# Side-chain changes in a minibinder against SycN

The target was the type III secretion chaperone SycN from Comamonadaceae.

Target sequence: MADLQQALAEWGATMEMPDLRLGPDGTMQLRFAQTGALLGVAQQDNDTVVHHAVPLAHGSAELVLRAMRQAAQVADPAQAVQVGLRSTTEGDWLVLGARIPQSELSAERMQQTVRFLHQWLAQLPANTA

Starting binder: SIYDLIEEAADYIKNEKNKELFIRILKELVELGDEEFLEKLLKAILEDPEKREQYLGFFNSTGVVFDDDNVYKITIN

In silico complex, binder last:
Amino acid sequence: MADLQQALAEWGATMEMPDLRLGPDGTMQLRFAQTGALLGVAQQDNDTVVHHAVPLAHGSAELVLRAMRQAAQVADPAQAVQVGLRSTTEGDWLVLGARIPQSELSAERMQQTVRFLHQWLAQLPANTA
Amino acid sequence: SIYDLIEEAADYIKNEKNKELFIRILKELVELGDEEFLEKLLKAILEDPEKREQYLGFFNSTGVVFDDDNVYKITIN
């Protein structure tokens, strides 16, 4: 998608990574070295989905429950978060996603969405109530 | 039963490893005693395509791939 590719390149430039581009499957991922977490973008239908994947560890069922509860409490579609799980050879992951409508896609909106997902995850309660 | 609902929802997940993870985690949540929320959620997934996409969409989406050859290492603020 040319609009997504351009937004990605512009966003990458703000991070001194001007060569960010979509792979052959239309996706791109960034890996945080400190945590092993992933941040990625892909197109789904006519929207861009920004996703943040964090490794599942001890007590992970409780983290998944809290994410599902928090997602279910959001009434505003503009603030909706998709919640999912992935199993890979590197382990299991909690995956969070937020959609950017094509009409709103820009490097600035990508950065805002990335920050939104990070803050949304940080707002989940601690591993115990 | 809640376990039947879990299996029905899991049938929307095509990747077998992801399906197994979904089933395992949700069974653990039942054992934690939060069955009322889970039953409500699973029924919503089975009845409402928007809820199905919200909770199961990533399991089948081609756009969420961890083995993408465009994985970059970075630090973000």
């Amino acid at each position: 998608m040319a609009d997504l590719q351009q937004a990605l390149a512009e966003w990458g430039a703000t991070m001194e990574m001007p060569d960010l581009r979509l792979g052959p499957d239309g996706t791109m991922q960034l890996r945080f070295a400190q945590t092993g977490a992933l941040l990625g973008v892909a197109q789904q239908d006519n929207d861009t989905v920004v996703h943040h994947a964090v490794p599942l560890a001890h007590g992970s069922a409780e983290l998944v429950l809290r994410a599902m509860r928090q997602a279910a409490q959001v009434a505003d579609p503009a603030q909706a978060v998709q919640v999912g799980l992935r199993s890979t050879t590197e382990g299991d992951w909690l995956v969070l996603g937020a959609r950017i409508p094509q009409s709103e896609l820009s490097a600035e909106r990508m950065q805002q969405t990335v920050r939104f997902l990070h803050q949304w995850l940080a707002q989940l309660p601690a591993n115990t109530a | 039963s809640i376990y039947d609902l879990i299996e029905e929802a899991a049938d929307y997940i095509k990747n077998e490893k992801n399906k197994e993870l979904f089933i395992r985690i949700l069974k653990e949540l039942v054992e934690l005693g939060d069955e009322e929320f889970l039953e409500k959620l699973l029924k919503a997934i089975l009845e409402d395509p928007e809820k199905r996409e919200q909770y199961l969409g990533f399991f089948n989406s081609t756009g969420v791939v961890f083995d993408d050859d465009n994985v970059y290492k970075i630090t973000i603020n």

Every structure and every shift in binding described here was computed, not measured.

## Round 1: S61L/N70D/V71T

Versus the starting design, the S61L/N70D/V71T variant was predicted to be the stronger binder. In the binder's long loop, Leu61 kept serine's backbone hydrogen bond to target Arg86 and added packing against Gln44. Asp70 gave up asparagine's hydrogen bonds to target Arg21 and Gln29, and Thr71 only grazed Gln29, where valine had packed. The leucine may have outweighed those losses, but no change was tested alone. This variant became the incumbent.

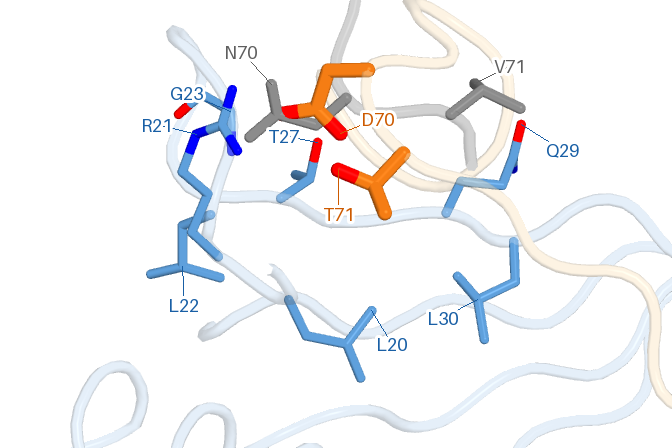
N70D and V71T near target Arg21, Gly23 and Gln29, with old side chains in gray, new ones in orange and target residues in blue. In every panel, a dashed line is a polar contact in that particular model; some don't hold up in repeat predictions, and the text doesn't count them.

## Round 2: L38Y

If I had to sum up the prediction for L38Y, it'd be "far worse". Leu38, in binder helix 3, had only brushed target Leu65, and the tyrosine variant could not be placed reliably on the target. The bulky ring may have disturbed the binder's own helix packing, though no contacts were available to show it. Leucine stayed.

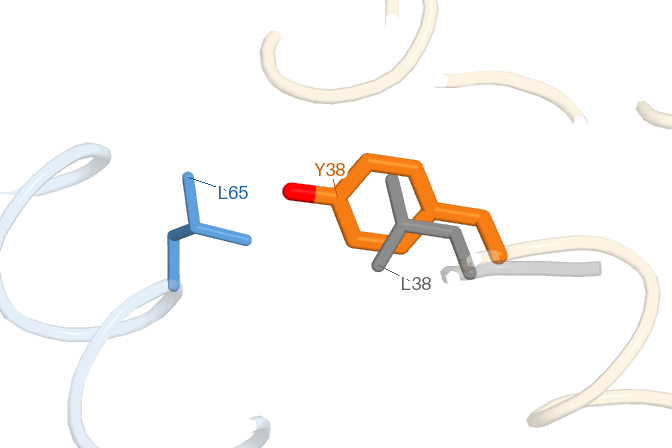
L38Y beside target Leu65.

## Round 3: F37R

Of the two, the incumbent and the F37R variant, the better predicted binder was the incumbent. Phe37, also in helix 3, had lain against target Leu65, Met68, Arg69 and Ala72. Arginine traded that for a salt bridge to target Glu62, while binder Asp34 lost its bridge to Arg69. The new charge pair apparently could not replace a ring covering a largely nonpolar patch.

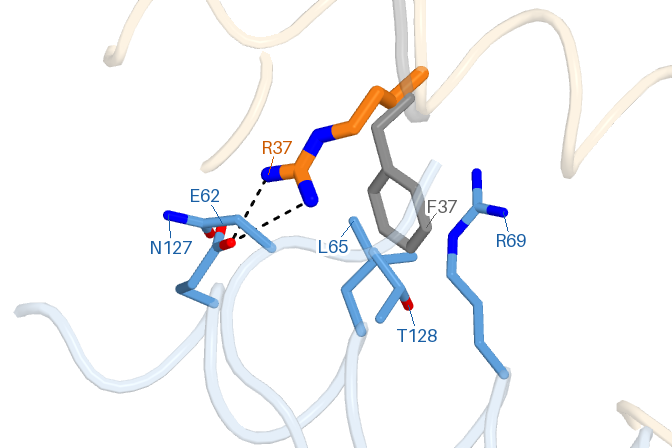
F37R near target Glu62, Leu65 and Arg69, with the old binder laid onto the new pose.

## Round 4: F59A

Set against the incumbent, the F59A variant showed far superior computed binding. Phe59, in binder helix 4, had packed against target Gly84 and Leu85 and made a backbone hydrogen bond to Arg86. Alanine hardly reached that strand, though binder Leu32 gained contact with target Ala61. The contacts did not explain so large a gain; perhaps the ring had crowded the interface. F59A was carried forward.

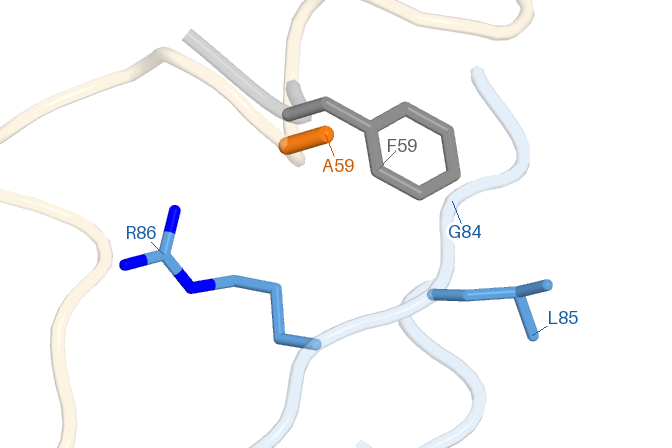
F59A beside target Gly84, Leu85 and Arg86.

## Round 5: D34M/F37H/Y72I

The predicted verdict on D34M/F37H/Y72I was strongly affinity-reducing. Binder loop residue 34 went from skimming target Arg69 to resting on Leu65, but His37 retained little of phenylalanine's packing. On the binder strand, Ile72 lost tyrosine's hydrogen bonds to target Asp19, Arg21 and Thr27. Round 3 made the loss of Phe37 a plausible cause, although the effects could not be separated. None was kept.

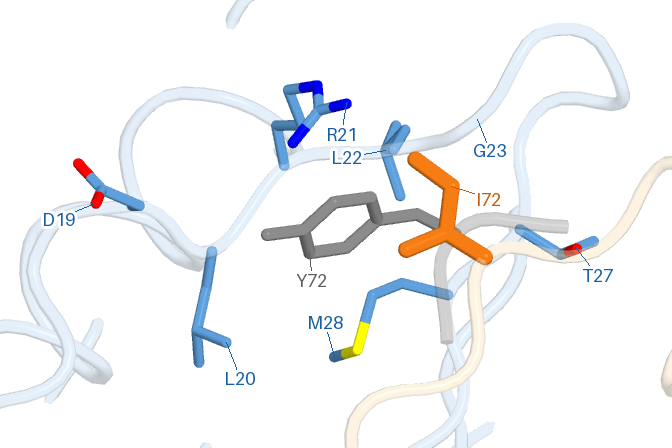
Y72I near target Asp19, Arg21, Leu22 and Gly23.

## Round 6: E53S

According to the prediction, E53S made the binder no better or worse at holding the target. Glu53, in helix 4, had formed a salt bridge with target Arg99 and a backbone hydrogen bond to Gln82. Serine made neither, which suggested they were worth little, as is common for polar contacts competing with water. The incumbent stood.

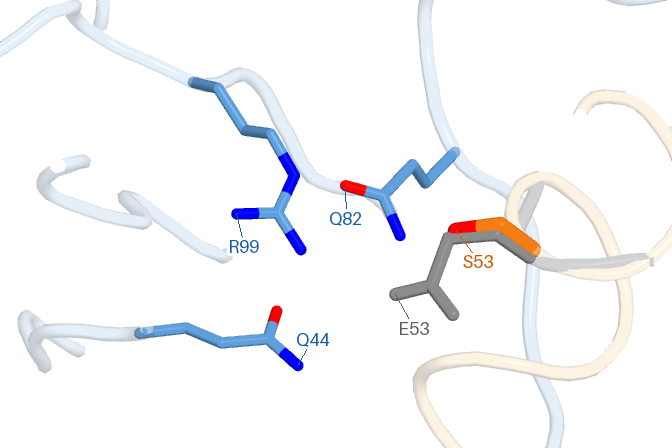
E53S with target Gln44, Gln82 and Arg99.

## Round 7: Y72Q

Versus the incumbent, Y72Q was expected to be an equally good binder, and it was not adopted. Glutamine dropped the hydrogen bonds to target Asp19, Arg21 and Thr27, yet still lay against Arg21 and Met28 and paired with the Gln29 backbone. This strand position did not seem to need an aromatic ring.

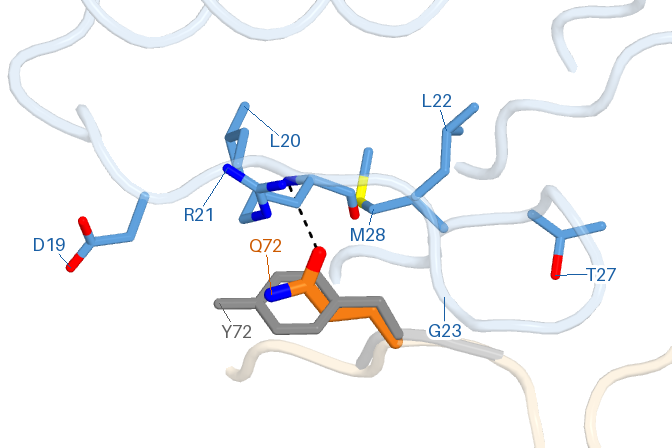
Y72Q near target Asp19, Arg21, Thr27 and Met28.

## Round 8: I76V

In a word, the modelled effect of I76V was neutral. Near the end of the binder strand, the shorter valine no longer reached target Met17 or Leu30, but it still touched Phe32 and kept the backbone pairing with Arg31 and Ala33. That pairing probably mattered more than side-chain reach. Ile76 remained.

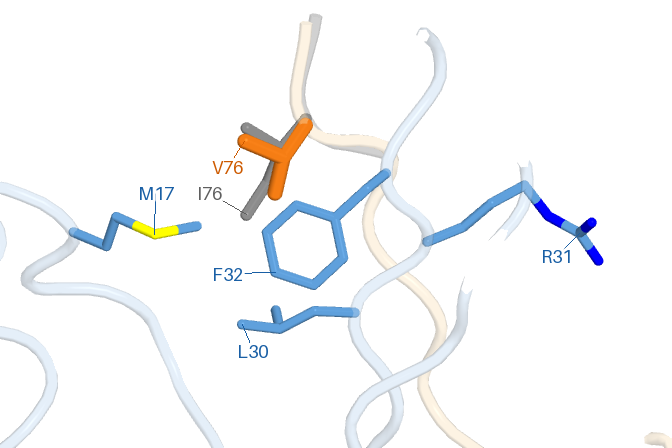
I76V with target Met17, Leu30, Arg31 and Phe32.

## Round 9: Y55R

Between the incumbent and the Y55R variant, the prediction favored the incumbent by a wide margin. Tyr55, in binder helix 4, had nestled against target Met68, Ala71 and Val83 while hydrogen bonding to the backbone of Met68 and Ala72. Arginine found no lasting contact, and neighboring binder Gln54 lost its bonds to target Val81 and Val83. A flexible, charged side chain seemed a poor match for this nonpolar site.

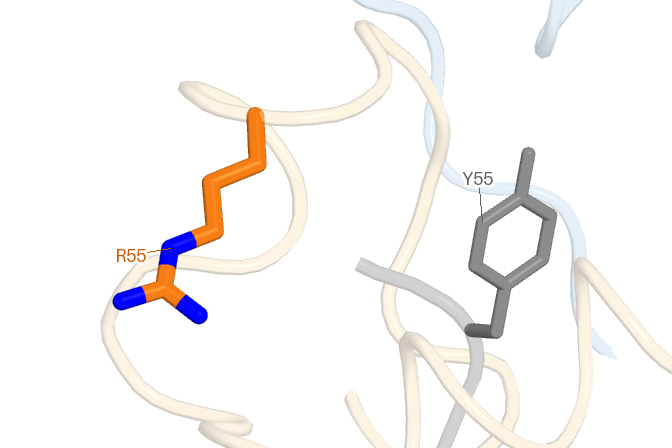
Y55R with the old binder laid onto the new pose and no target residue near enough to draw.

## Round 10: Q54Y

When the Q54Y variant was set against the incumbent, its predicted binding was inferior. At this helix 4 position, tyrosine kept the hydrogen bond to target Val81 and added contacts with Val81 and Gln82, but lost glutamine's backbone pairing with Val83. Binder Leu41 and Tyr55 also let go of target Met68, so accommodating the ring may have unseated them. Gln54 stayed.

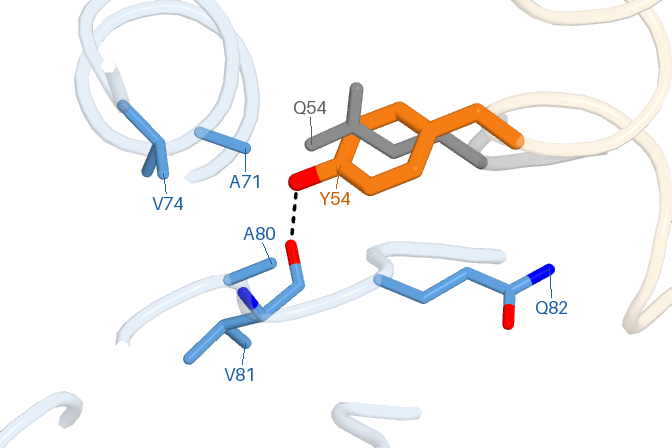
Q54Y near target Ala71, Val81 and Gln82.

## Round 11: Y55I

The computed label for Y55I was sharply affinity-reducing. Isoleucine still touched target Met68 and Ala72, but lacked tyrosine's hydrogen bonds to their backbone and its packing against Ala71 and Val83. Together with Y55R, this implied that the site wanted a long ring with a polar tip, and that hydrophobicity alone was insufficient. Tyrosine was retained.

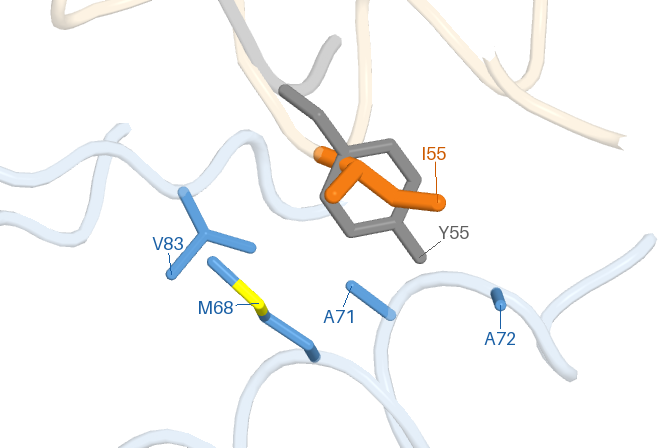
Y55I among target Met68, Ala71, Ala72 and Val83.

## Round 12: L29R

By the prediction, L29R left the binder's hold on the target about the same. Leu29, in helix 2, had leaned on target Ala61 and Leu65. Arginine preserved that packing and also reached Glu62. Its aliphatic stem presumably stood in for leucine, whereas at binder positions 37 and 55 arginine had lost the original contacts. The incumbent was unchanged.

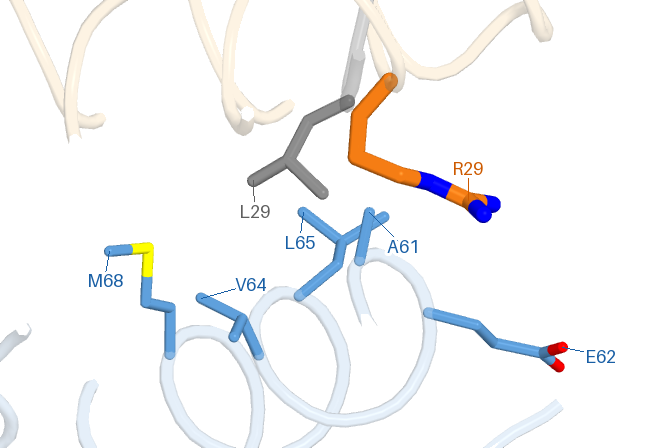
L29R beside target Ala61, Glu62 and Leu65.

## Round 13: I25D

Compared with the incumbent, I25D was predicted to be a far weaker binder, and it was discarded. Ile25, in binder helix 2, had sat against target Val64 and Leu85. No dependable pose emerged for the aspartate variant, so I could only infer the cause: burying a carboxylate between hydrophobic side chains strips its water without supplying a partner.

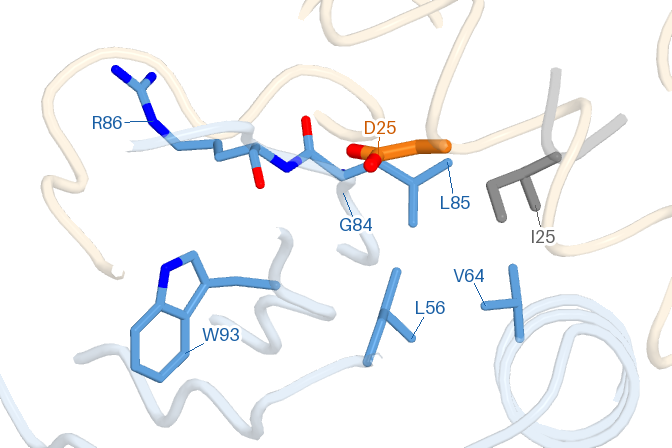
I25D near target Val64 and Leu85, with the variant laid onto the earlier design's pose.

## Round 14: F58L

My one-word summary of the prediction for F58L would be "better". In binder helix 4, leucine kept phenylalanine's contacts with target Gln82, Gly84, Val95 and Leu96, gave up Val49 and Gly97, and picked up Val83. Binder Gln54 and Ala59 gained hydrogen bonds to target Ala71 and Arg86, respectively. The smaller hydrophobe may have let the helix settle more comfortably on the sheet. This variant became the incumbent.

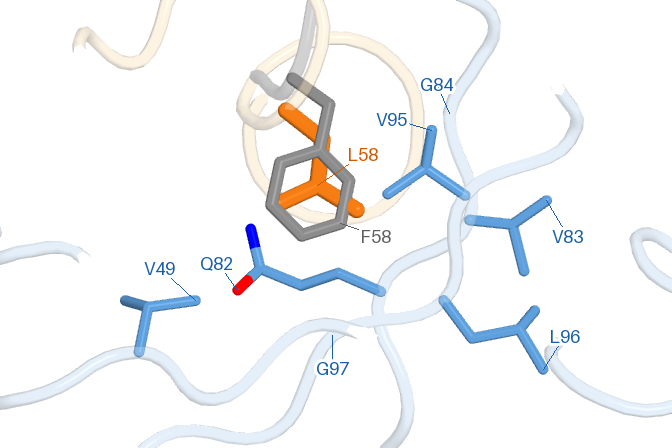
F58L against target Val49, Gln82, Val83, Gly84 and Val95.

## Round 15: E53D/T71N/I76F

Of the incumbent and the E53D/T71N/I76F variant, neither was the better predicted binder. Binder Asp53 preserved glutamate's salt bridge to target Arg99, Asn71 hydrogen bonded to target Thr27 where threonine had only come close, and Phe76 met the same target residues as isoleucine. This fitted the earlier tolerance at positions 53 and 76, though opposing effects could have cancelled. The changes were not kept.

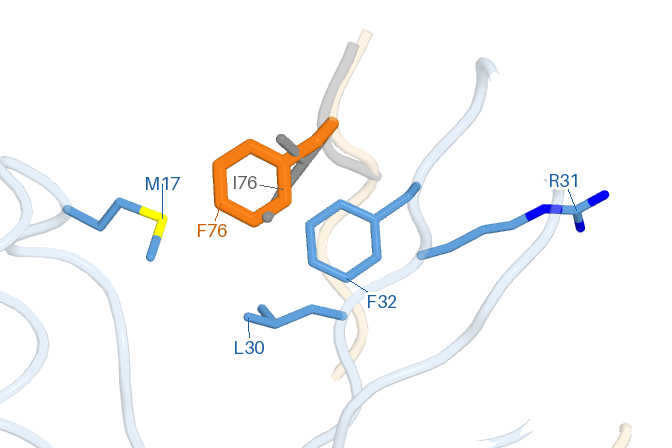
I76F with target Met17, Leu30, Arg31 and Phe32.

## Round 16: F66S

Set beside the incumbent, the F66S variant had superior modelled binding. Phe66, in the binder's long loop, had rested on target Gln29, whereas serine made only glancing contact with Gln29, Arg86 and Thr88. Elsewhere in the loop, binder Thr62 gained packing against target Asp25, and binder Asp70 met Pro24 and paired with the Asp25 backbone. Removing the ring may have freed the loop to fit better. F66S was carried forward.

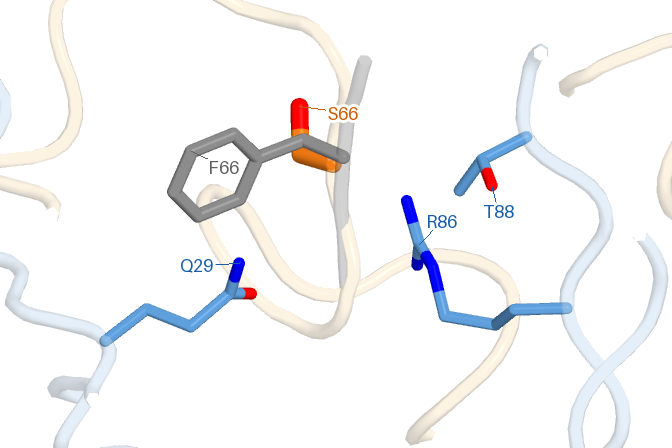
F66S near target Gln29, Arg86 and Thr88.

## Round 17: I74F

The prediction marked I74F as affinity-neutral. This binder strand residue shifted its packing from target Leu30 to Leu20 and Met28, while its backbone stayed paired with Gln29 and Arg31. As at position 76, the side chain seemed negotiable while that pairing held. Ile74 stayed.

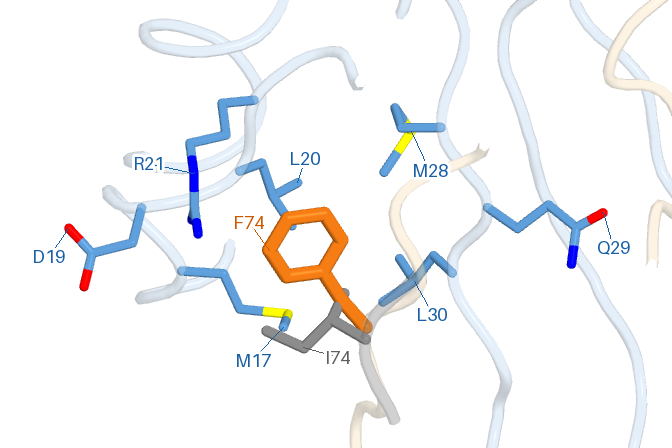
I74F near target Leu20, Met28, Gln29, Leu30 and Arg31.

## The best design

The highest-ranked design was the round 16 variant, carrying F58L/F59A/S61L/F66S/N70D/V71T. It was predicted to bind far better than the start, with a confidently modelled interface.

Final binder: SIYDLIEEAADYIKNEKNKELFIRILKELVELGDEEFLEKLLKAILEDPEKREQYLGLANLTGVVSDDDDTYKITIN

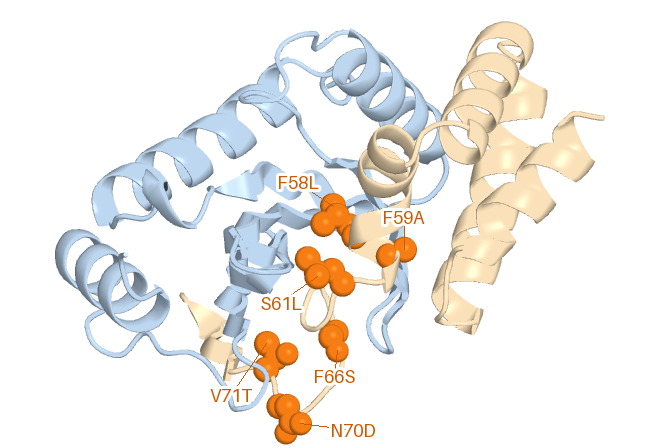
The whole final complex, with the target in pale blue, the binder in pale orange and side chains that differ from the start as orange spheres.

## What SycN wants from a binder

The predictions favored hydrophobic cover over target Val64, Leu65, Met68 and Leu85, supplied by binder Ile25 and Phe37. They also favored tyrosine at binder position 55, which combined packing with hydrogen bonds to the target helix, and glutamine at 54, paired with the backbone of target Val83.

Along the target's sheet, less bulk was preferred: leucine at binder position 58, alanine at 59 and serine at 66 each beat phenylalanine. Binder Leu61, Asp70 and Thr71 were supported only as a group. The binder strand kept its backbone pairing around target Gln29 to Ala33 while accepting the single changes tried at 72, 74 and 76, and binder positions 29 and 53 were similarly tolerant.

The changes to avoid, by these predictions, were aspartate at binder position 25, arginine at 37 or 55, isoleucine at 55, and tyrosine at 38 or 54. Charge on the central nonpolar patches was costly, and a larger side chain was no guarantee of better predicted binding.